Q: A tryptophan sits on a strand of the target, facing a helix of a 69-residue minibinder. The target is a glyoxalase/bleomycin resistance/dioxygenase family protein from Alphaproteobacteria.

Target: MKRLHVHVSVDDLAVSKAFYSALFGADPVVEKDDYAKWMVDDPRVNFAISRKQDRRSGLNHLGIQAEEEAELDALHAALGAANIATHTETCARCCYAESDKHWAVDPDGIVWETYRTMGSIAVYGEDRGEGVDPLVKPGGSVNLQREPTSAMDG

Starting binder: SEYEREREAMIERLEAAAERMRERRRAGELSLEDSERFIRMLLMAQSRFDSFDPETFREKYRQMKEIMN

Co-folded model of the target and the binder:
Amino acid sequence: MKRLHVHVSVDDLAVSKAFYSALFGADPVVEKDDYAKWMVDDPRVNFAISRKQDRRSGLNHLGIQAEEEAELDALHAALGAANIATHTETCARCCYAESDKHWAVDPDGIVWETYRTMGSIAVYGEDRGEGVDPLVKPGGSVNLQREPTSAMDG
Amino acid sequence: SEYEREREAMIERLEAAAERMRERRRAGELSLEDSERFIRMLLMAQSRFDSFDPETFREKYRQMKEIMN
């Protein structure tokens, strides 16, 4: 099952967090100094906000979060069949997390990210006491830092 | 900052790419492959800069479309 993804750049994270928590009737599932994310079931959305110095506020991009590889492959194949150019990113072993993404742009310049987060790269026996359990955030069973950065995708 | 310098360098690369497309148009050589290459460069910039300023993205995309028209 897929989820709509929305990423909005905001001027004031605390103010926007309060607004979206009220709008969704839920607390963020991810909170960082410059980022927050809601995972809402109704409407079914992955909603993220971020603040970076000197970035203008507004809609940053849209996306579709796939849960299964086959769902993502079907989305990518559909874009290919329509002759829509995409930019593909695969985070290989040079990164601590794996995420497949296909970026596209709609006819009016709106950016779309179709993606699947495959989880962190597990390092069996190499976790140095960080353990996967101390990272209790969603998907934070891994002491590698990449898992939380996947949650900030897009 | 380093972010600002890299962003400006990417904008310069996109401007140079657009100018090359205009030259190819004047030569009767412009193709859909040219637009696809530009789109991929633009999308790569989006990915690299964690959402390359959306207004800038749309302006560069519109510029490419005008050249293709």

What are the comparisons based on?

A: Every structure and binding outcome here comes from computation rather than experiment. Each design mutates the best design so far, and only a predicted improvement is carried forward.

Q: Binder E4 lies near the like-charged target D54, and L43 in helix 2 rests on target H87, W103 and A104. Can I order E to Q at position 4 with L to Y at position 43 without losing binding?

A: No, predicted binding drops sharply, and no reliable pose emerges. Tyrosine may be too bulky there, though the two effects cannot be separated.

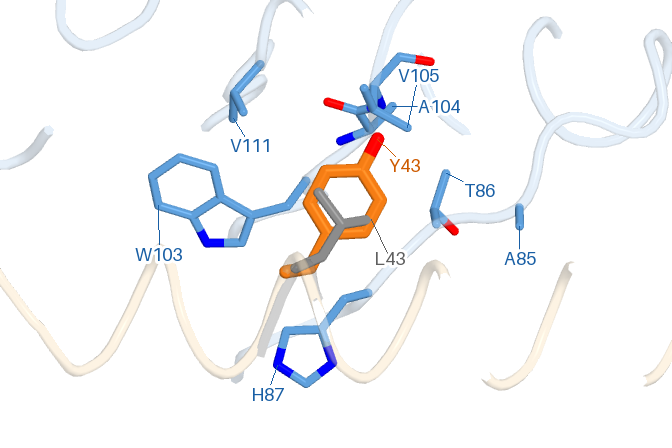
L to Y at position 43, with the old side chain gray, the new one orange, and target residues including H87, W103 and A104 blue. These views use one predicted model apiece and draw its polar contacts as dashes; the description keeps to bonds found in a majority of the models.

Q: In helix 2, I39 grazes target A85 and V105, and R40 grazes target T86. How does I to L at position 39 with R to H at position 40 compare?

A: It is predicted to bind more weakly. L39 meets target A85, T86 and V105, and H40 meets target H87. But the binder shifts and L43 loses target H87 and A104, which may outweigh the gains.

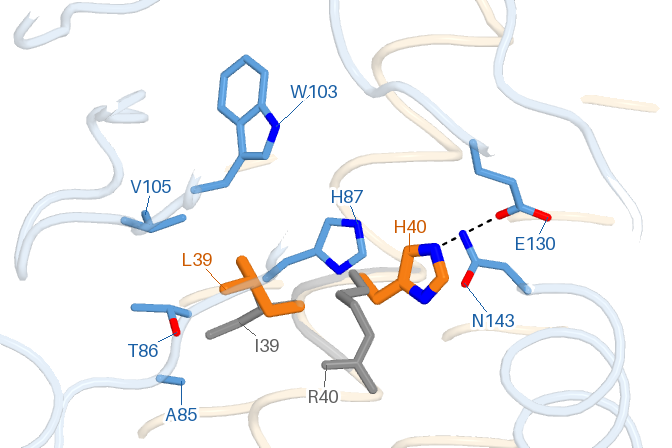
I to L at position 39 and R to H at position 40, beside target A85, T86, H87 and V105.

Q: Q46 in helix 2 hydrogen-bonds to target N60 and leans on target W103. What does Q to L at position 46 do to the complex?

A: It weakens the modelled complex greatly, leaving no dependable pose. Leucine plausibly gives up the hydrogen bond without adding enough packing to compensate.

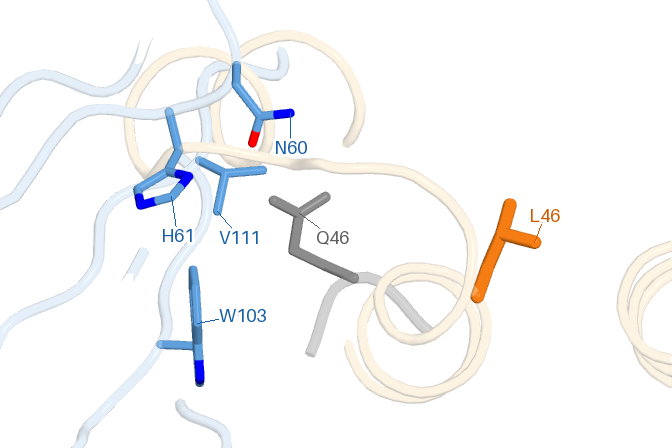
Q to L at position 46, near target N60, H61, W103 and V111.

Q: Binder S47 hydrogen-bonds to target E89 and touches target W103, while T56 in helix 3 has no lasting contact. Is binding lost with S to A at position 47 and T to E at position 56?

A: Yes, predicted binding declines steeply, and the placement becomes uncertain. Losing the serine hydroxyl is the likelier cause, but it is not isolated.

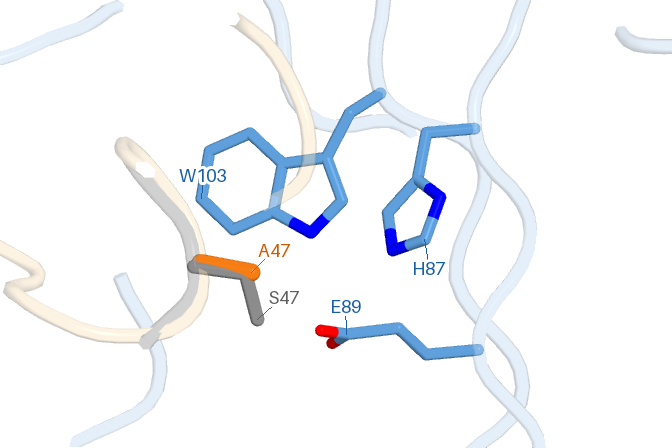
S to A at position 47, beside target H87, E89 and W103.

Q: S51, in the loop between helices 2 and 3, brushes target R55, N60 and G154. Would S to P at position 51 outcompete the best design so far?

A: Yes, it is predicted to, so P51 is kept. Proline only skims target R55, and the contacts don't explain the gain. A change in the loop's preferred shape might.

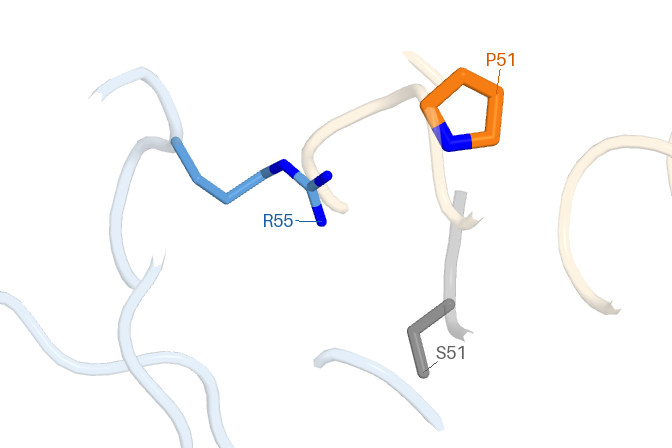
S to P at position 51, near target R55.

Q: R7 in helix 1 has no regular partner on the target, and binder M44 lies against target H87. Is it safe to order R to M at position 7 with M to Q at position 44?

A: Yes, binding is expected to hold steady, so neither mutation is adopted. Q44 still meets target H87, suggesting this contact tolerates a polar side chain.

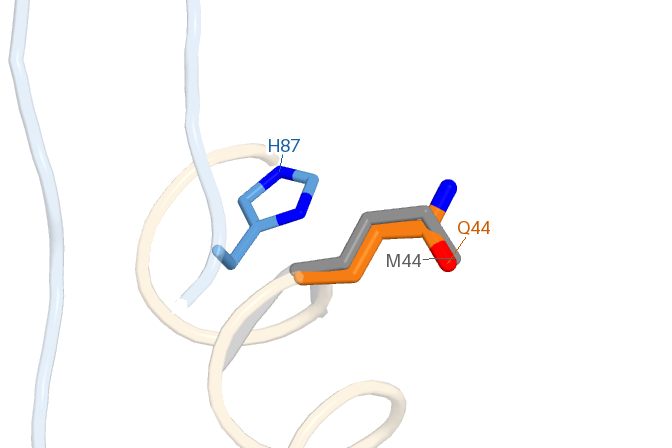
M to Q at position 44, beside target H87.

Q: Binder R40 now touches target A85 and hydrogen-bonds to the target T86 backbone, while L43 keeps its original partners. How does R to Q at position 40 with L to M at position 43 bind?

A: Far more weakly, by prediction, with no trustworthy pose. Glutamine may not reach that backbone, or flexible methionine may fit worse against target W103.

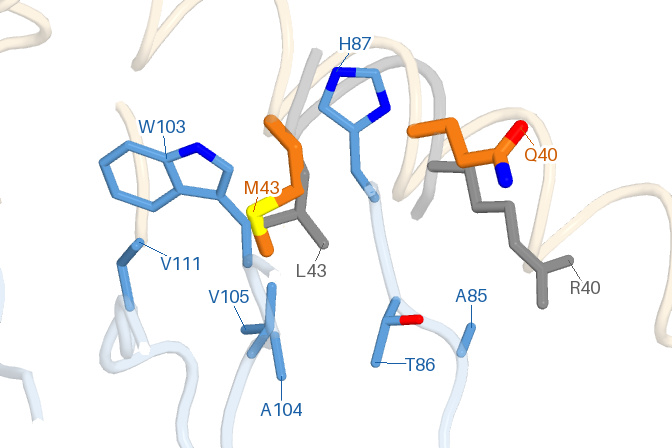
L to M at position 43 and R to Q at position 40, near target A85, T86, H87 and W103.

Q: The binder's loop residue D53 contacts target R55 and R56, and P54 starts helix 3 against target G58, L59 and N60. What do D to A at position 53 and P to L at position 54 do?

A: They weaken the predicted complex greatly. A53 loses its contacts, L54 only grazes target L59 and N60, and binder Y61 leaves target D108. Both the negative charge and proline's shape may matter.

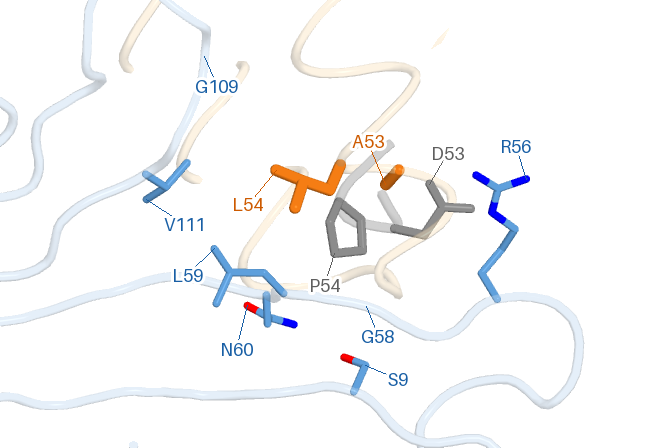
P to L at position 54 and D to A at position 53, near target R56, G58, L59 and N60.

Q: Binder D50, in the loop, forms salt bridges with target K52 and R55, plus a backbone hydrogen bond to the latter. R40 holds target A85 and T86. Is binding lost with R to M at position 40 and D to V at position 50?

A: Yes, computed binding falls heavily, with no settled pose. Both replacements remove charged groups that make polar contacts, so either could be responsible.

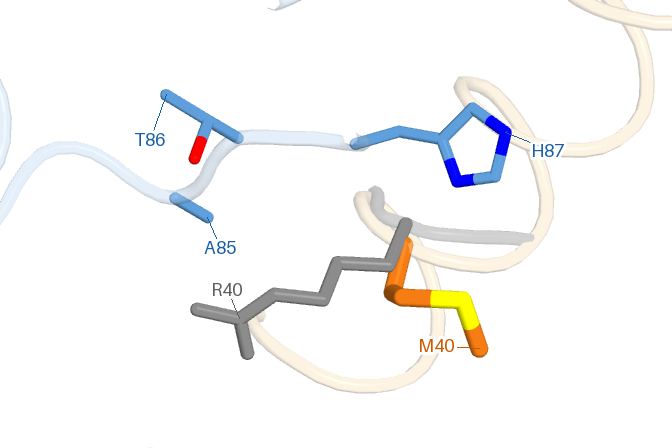
R to M at position 40, beside target A85, T86 and H87.

Q: Binder L43 sits on target H87, W103 and A104, and R58 in helix 3 on target G109. Would L to P at position 43 with R to N at position 58 win the competition for the target?

A: No, it is expected to lose badly, and no clear pose appears. Proline in mid-helix probably distorts helix 2, though the other mutation may contribute.

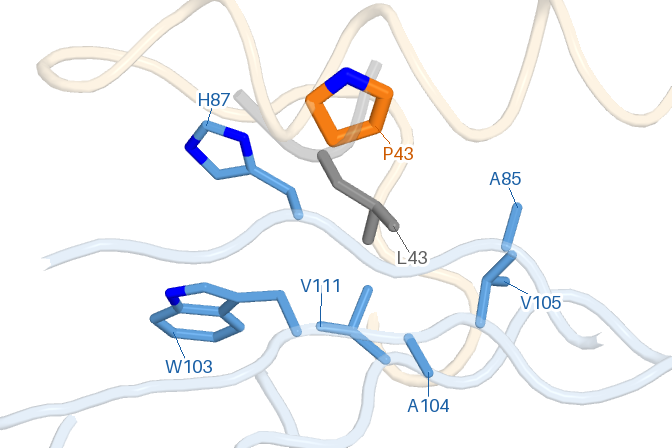
L to P at position 43, near target H87, W103 and A104.

Q: Binder Q46 now has no persistent contact, and D53 lies against target R55 and R56. Can I order Q to F at position 46 with D to E at position 53 without worry?

A: Yes, predicted binding improves, and both are kept. F46 nestles against target N60, H61, W103 and V111, while E53 retains the charge beside target R55. The ring may fill space that leucine could not, although the background differs and the credit is shared.

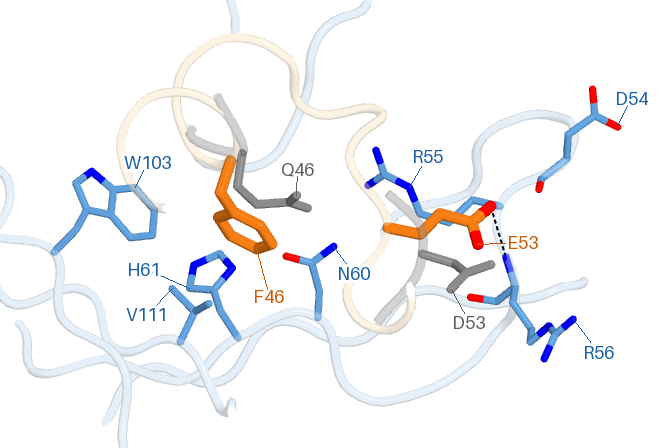
Q to F at position 46 and D to E at position 53, near target R55, N60, H61, W103 and V111.

Q: E55 in helix 3 touches target R56. How does E to K at position 55 compare with the best design so far?

A: Its modelled binding is weaker. Lysine puts a positive charge near that arginine, so repulsion is the likely reason.

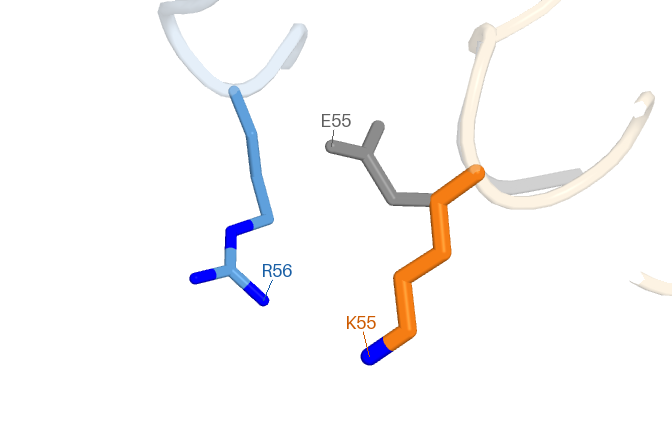
E to K at position 55, beside target R56.

Q: Binder R40 engages target A85 and T86, and S47 engages target E89 and W103. What do R to Q at position 40 and S to A at position 47 do together?

A: They sharply weaken the predicted complex, leaving its pose unresolved. Lost hydrogen bonds could explain it. Each mutation also appears in an earlier losing pair, but never alone.

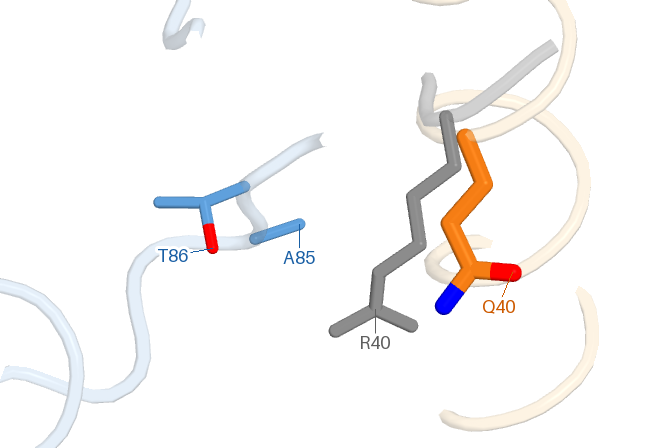
R to Q at position 40, beside target A85 and T86.

Q: Binder F46 covers target N60, H61, W103 and V111, and D50 pairs with target R55. Is binding lost with F to N at position 46 and D to E at position 50?

A: Yes, a large decline is predicted, and the binder shifts. N46 only brushes target W103 and V111. E50 keeps the backbone hydrogen bond to target R55 but makes its salt bridge with target K52. Lost aromatic packing seems the likelier cause.

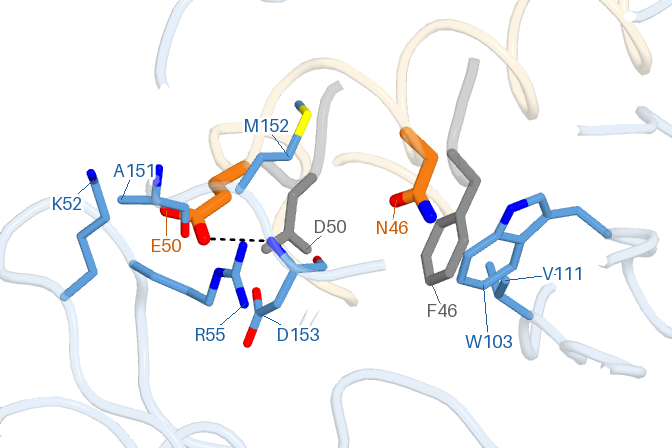
D to E at position 50 and F to N at position 46, near target K52, R55, W103 and V111.

Q: Binder R7 still lacks a stable contact, and P51 skims target R55. Would R to M at position 7 with P to G at position 51 outcompete the best design so far?

A: Yes, the prediction says it would, and both are kept. Neither residue gains a contact, though binder I39 settles onto target A85. Since proline and glycine both appear in gains, loop geometry is a more plausible reason than stiffness, and M7 may contribute.

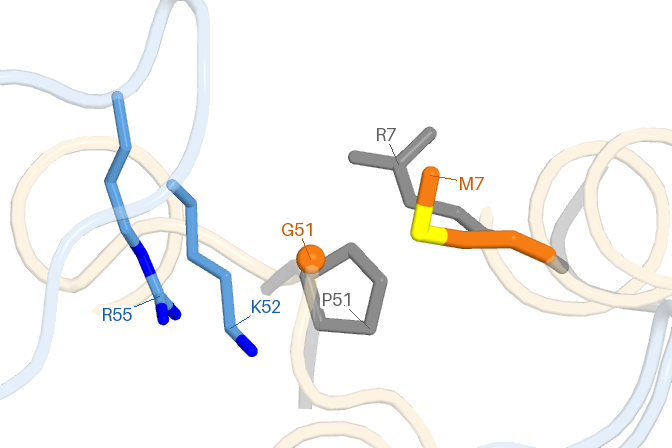
P to G at position 51 and R to M at position 7, with target K52 and R55.

Q: The binder's loop residue F49 rests on target V142. Can I order F to V at position 49 without losing binding?

A: No, expected binding drops steeply, with no credible pose. Valine may be too short to reach V142 or support the loop.

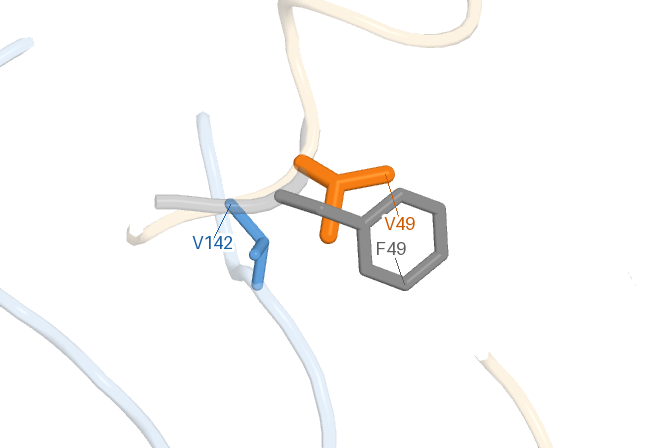
F to V at position 49, beside target V142.

Q: Which design is best overall?

A: The one carrying M7, F46, G51 and E53. It has a confidently modelled interface and is predicted to bind far better than the start.

Final binder: SEYEREMEAMIERLEAAAERMRERRRAGELSLEDSERFIRMLLMAFSRFDGFEPETFREKYRQMKEIMN

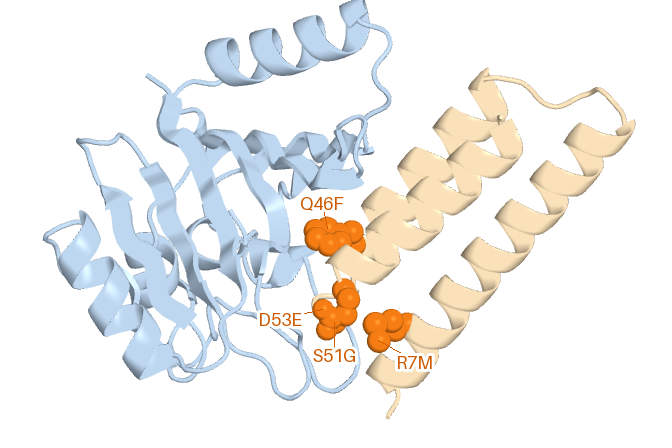
The final complex, with the target pale blue, the binder pale orange, and side chains that differ from the start as orange spheres.

Q: What does this target want from a binder?

A: The predictions favor hydrophobic packing around target W103, from leucine at binder position 43 and phenylalanine at 46. Alongside these, they favor serine at 47 for target E89, arginine at 40 for target A85 and T86, and phenylalanine at 49 for target V142. Position 44 appears more tolerant.

Acidic residues at 50, 53 and 55 suit target K52, R55 and R56, with glycine or proline at 51 and proline at 54. In helix 3, F57 and Y61 cover target V105, and Y61 and K65 hydrogen-bond to the target backbone, though none of the three is varied.

The predictions argue against a positive charge at 55, leucine at 46 and valine at 49. Less directly, the paired mutations warn against replacing L43 or P54, or removing the polar contacts at 40, 47 and 50.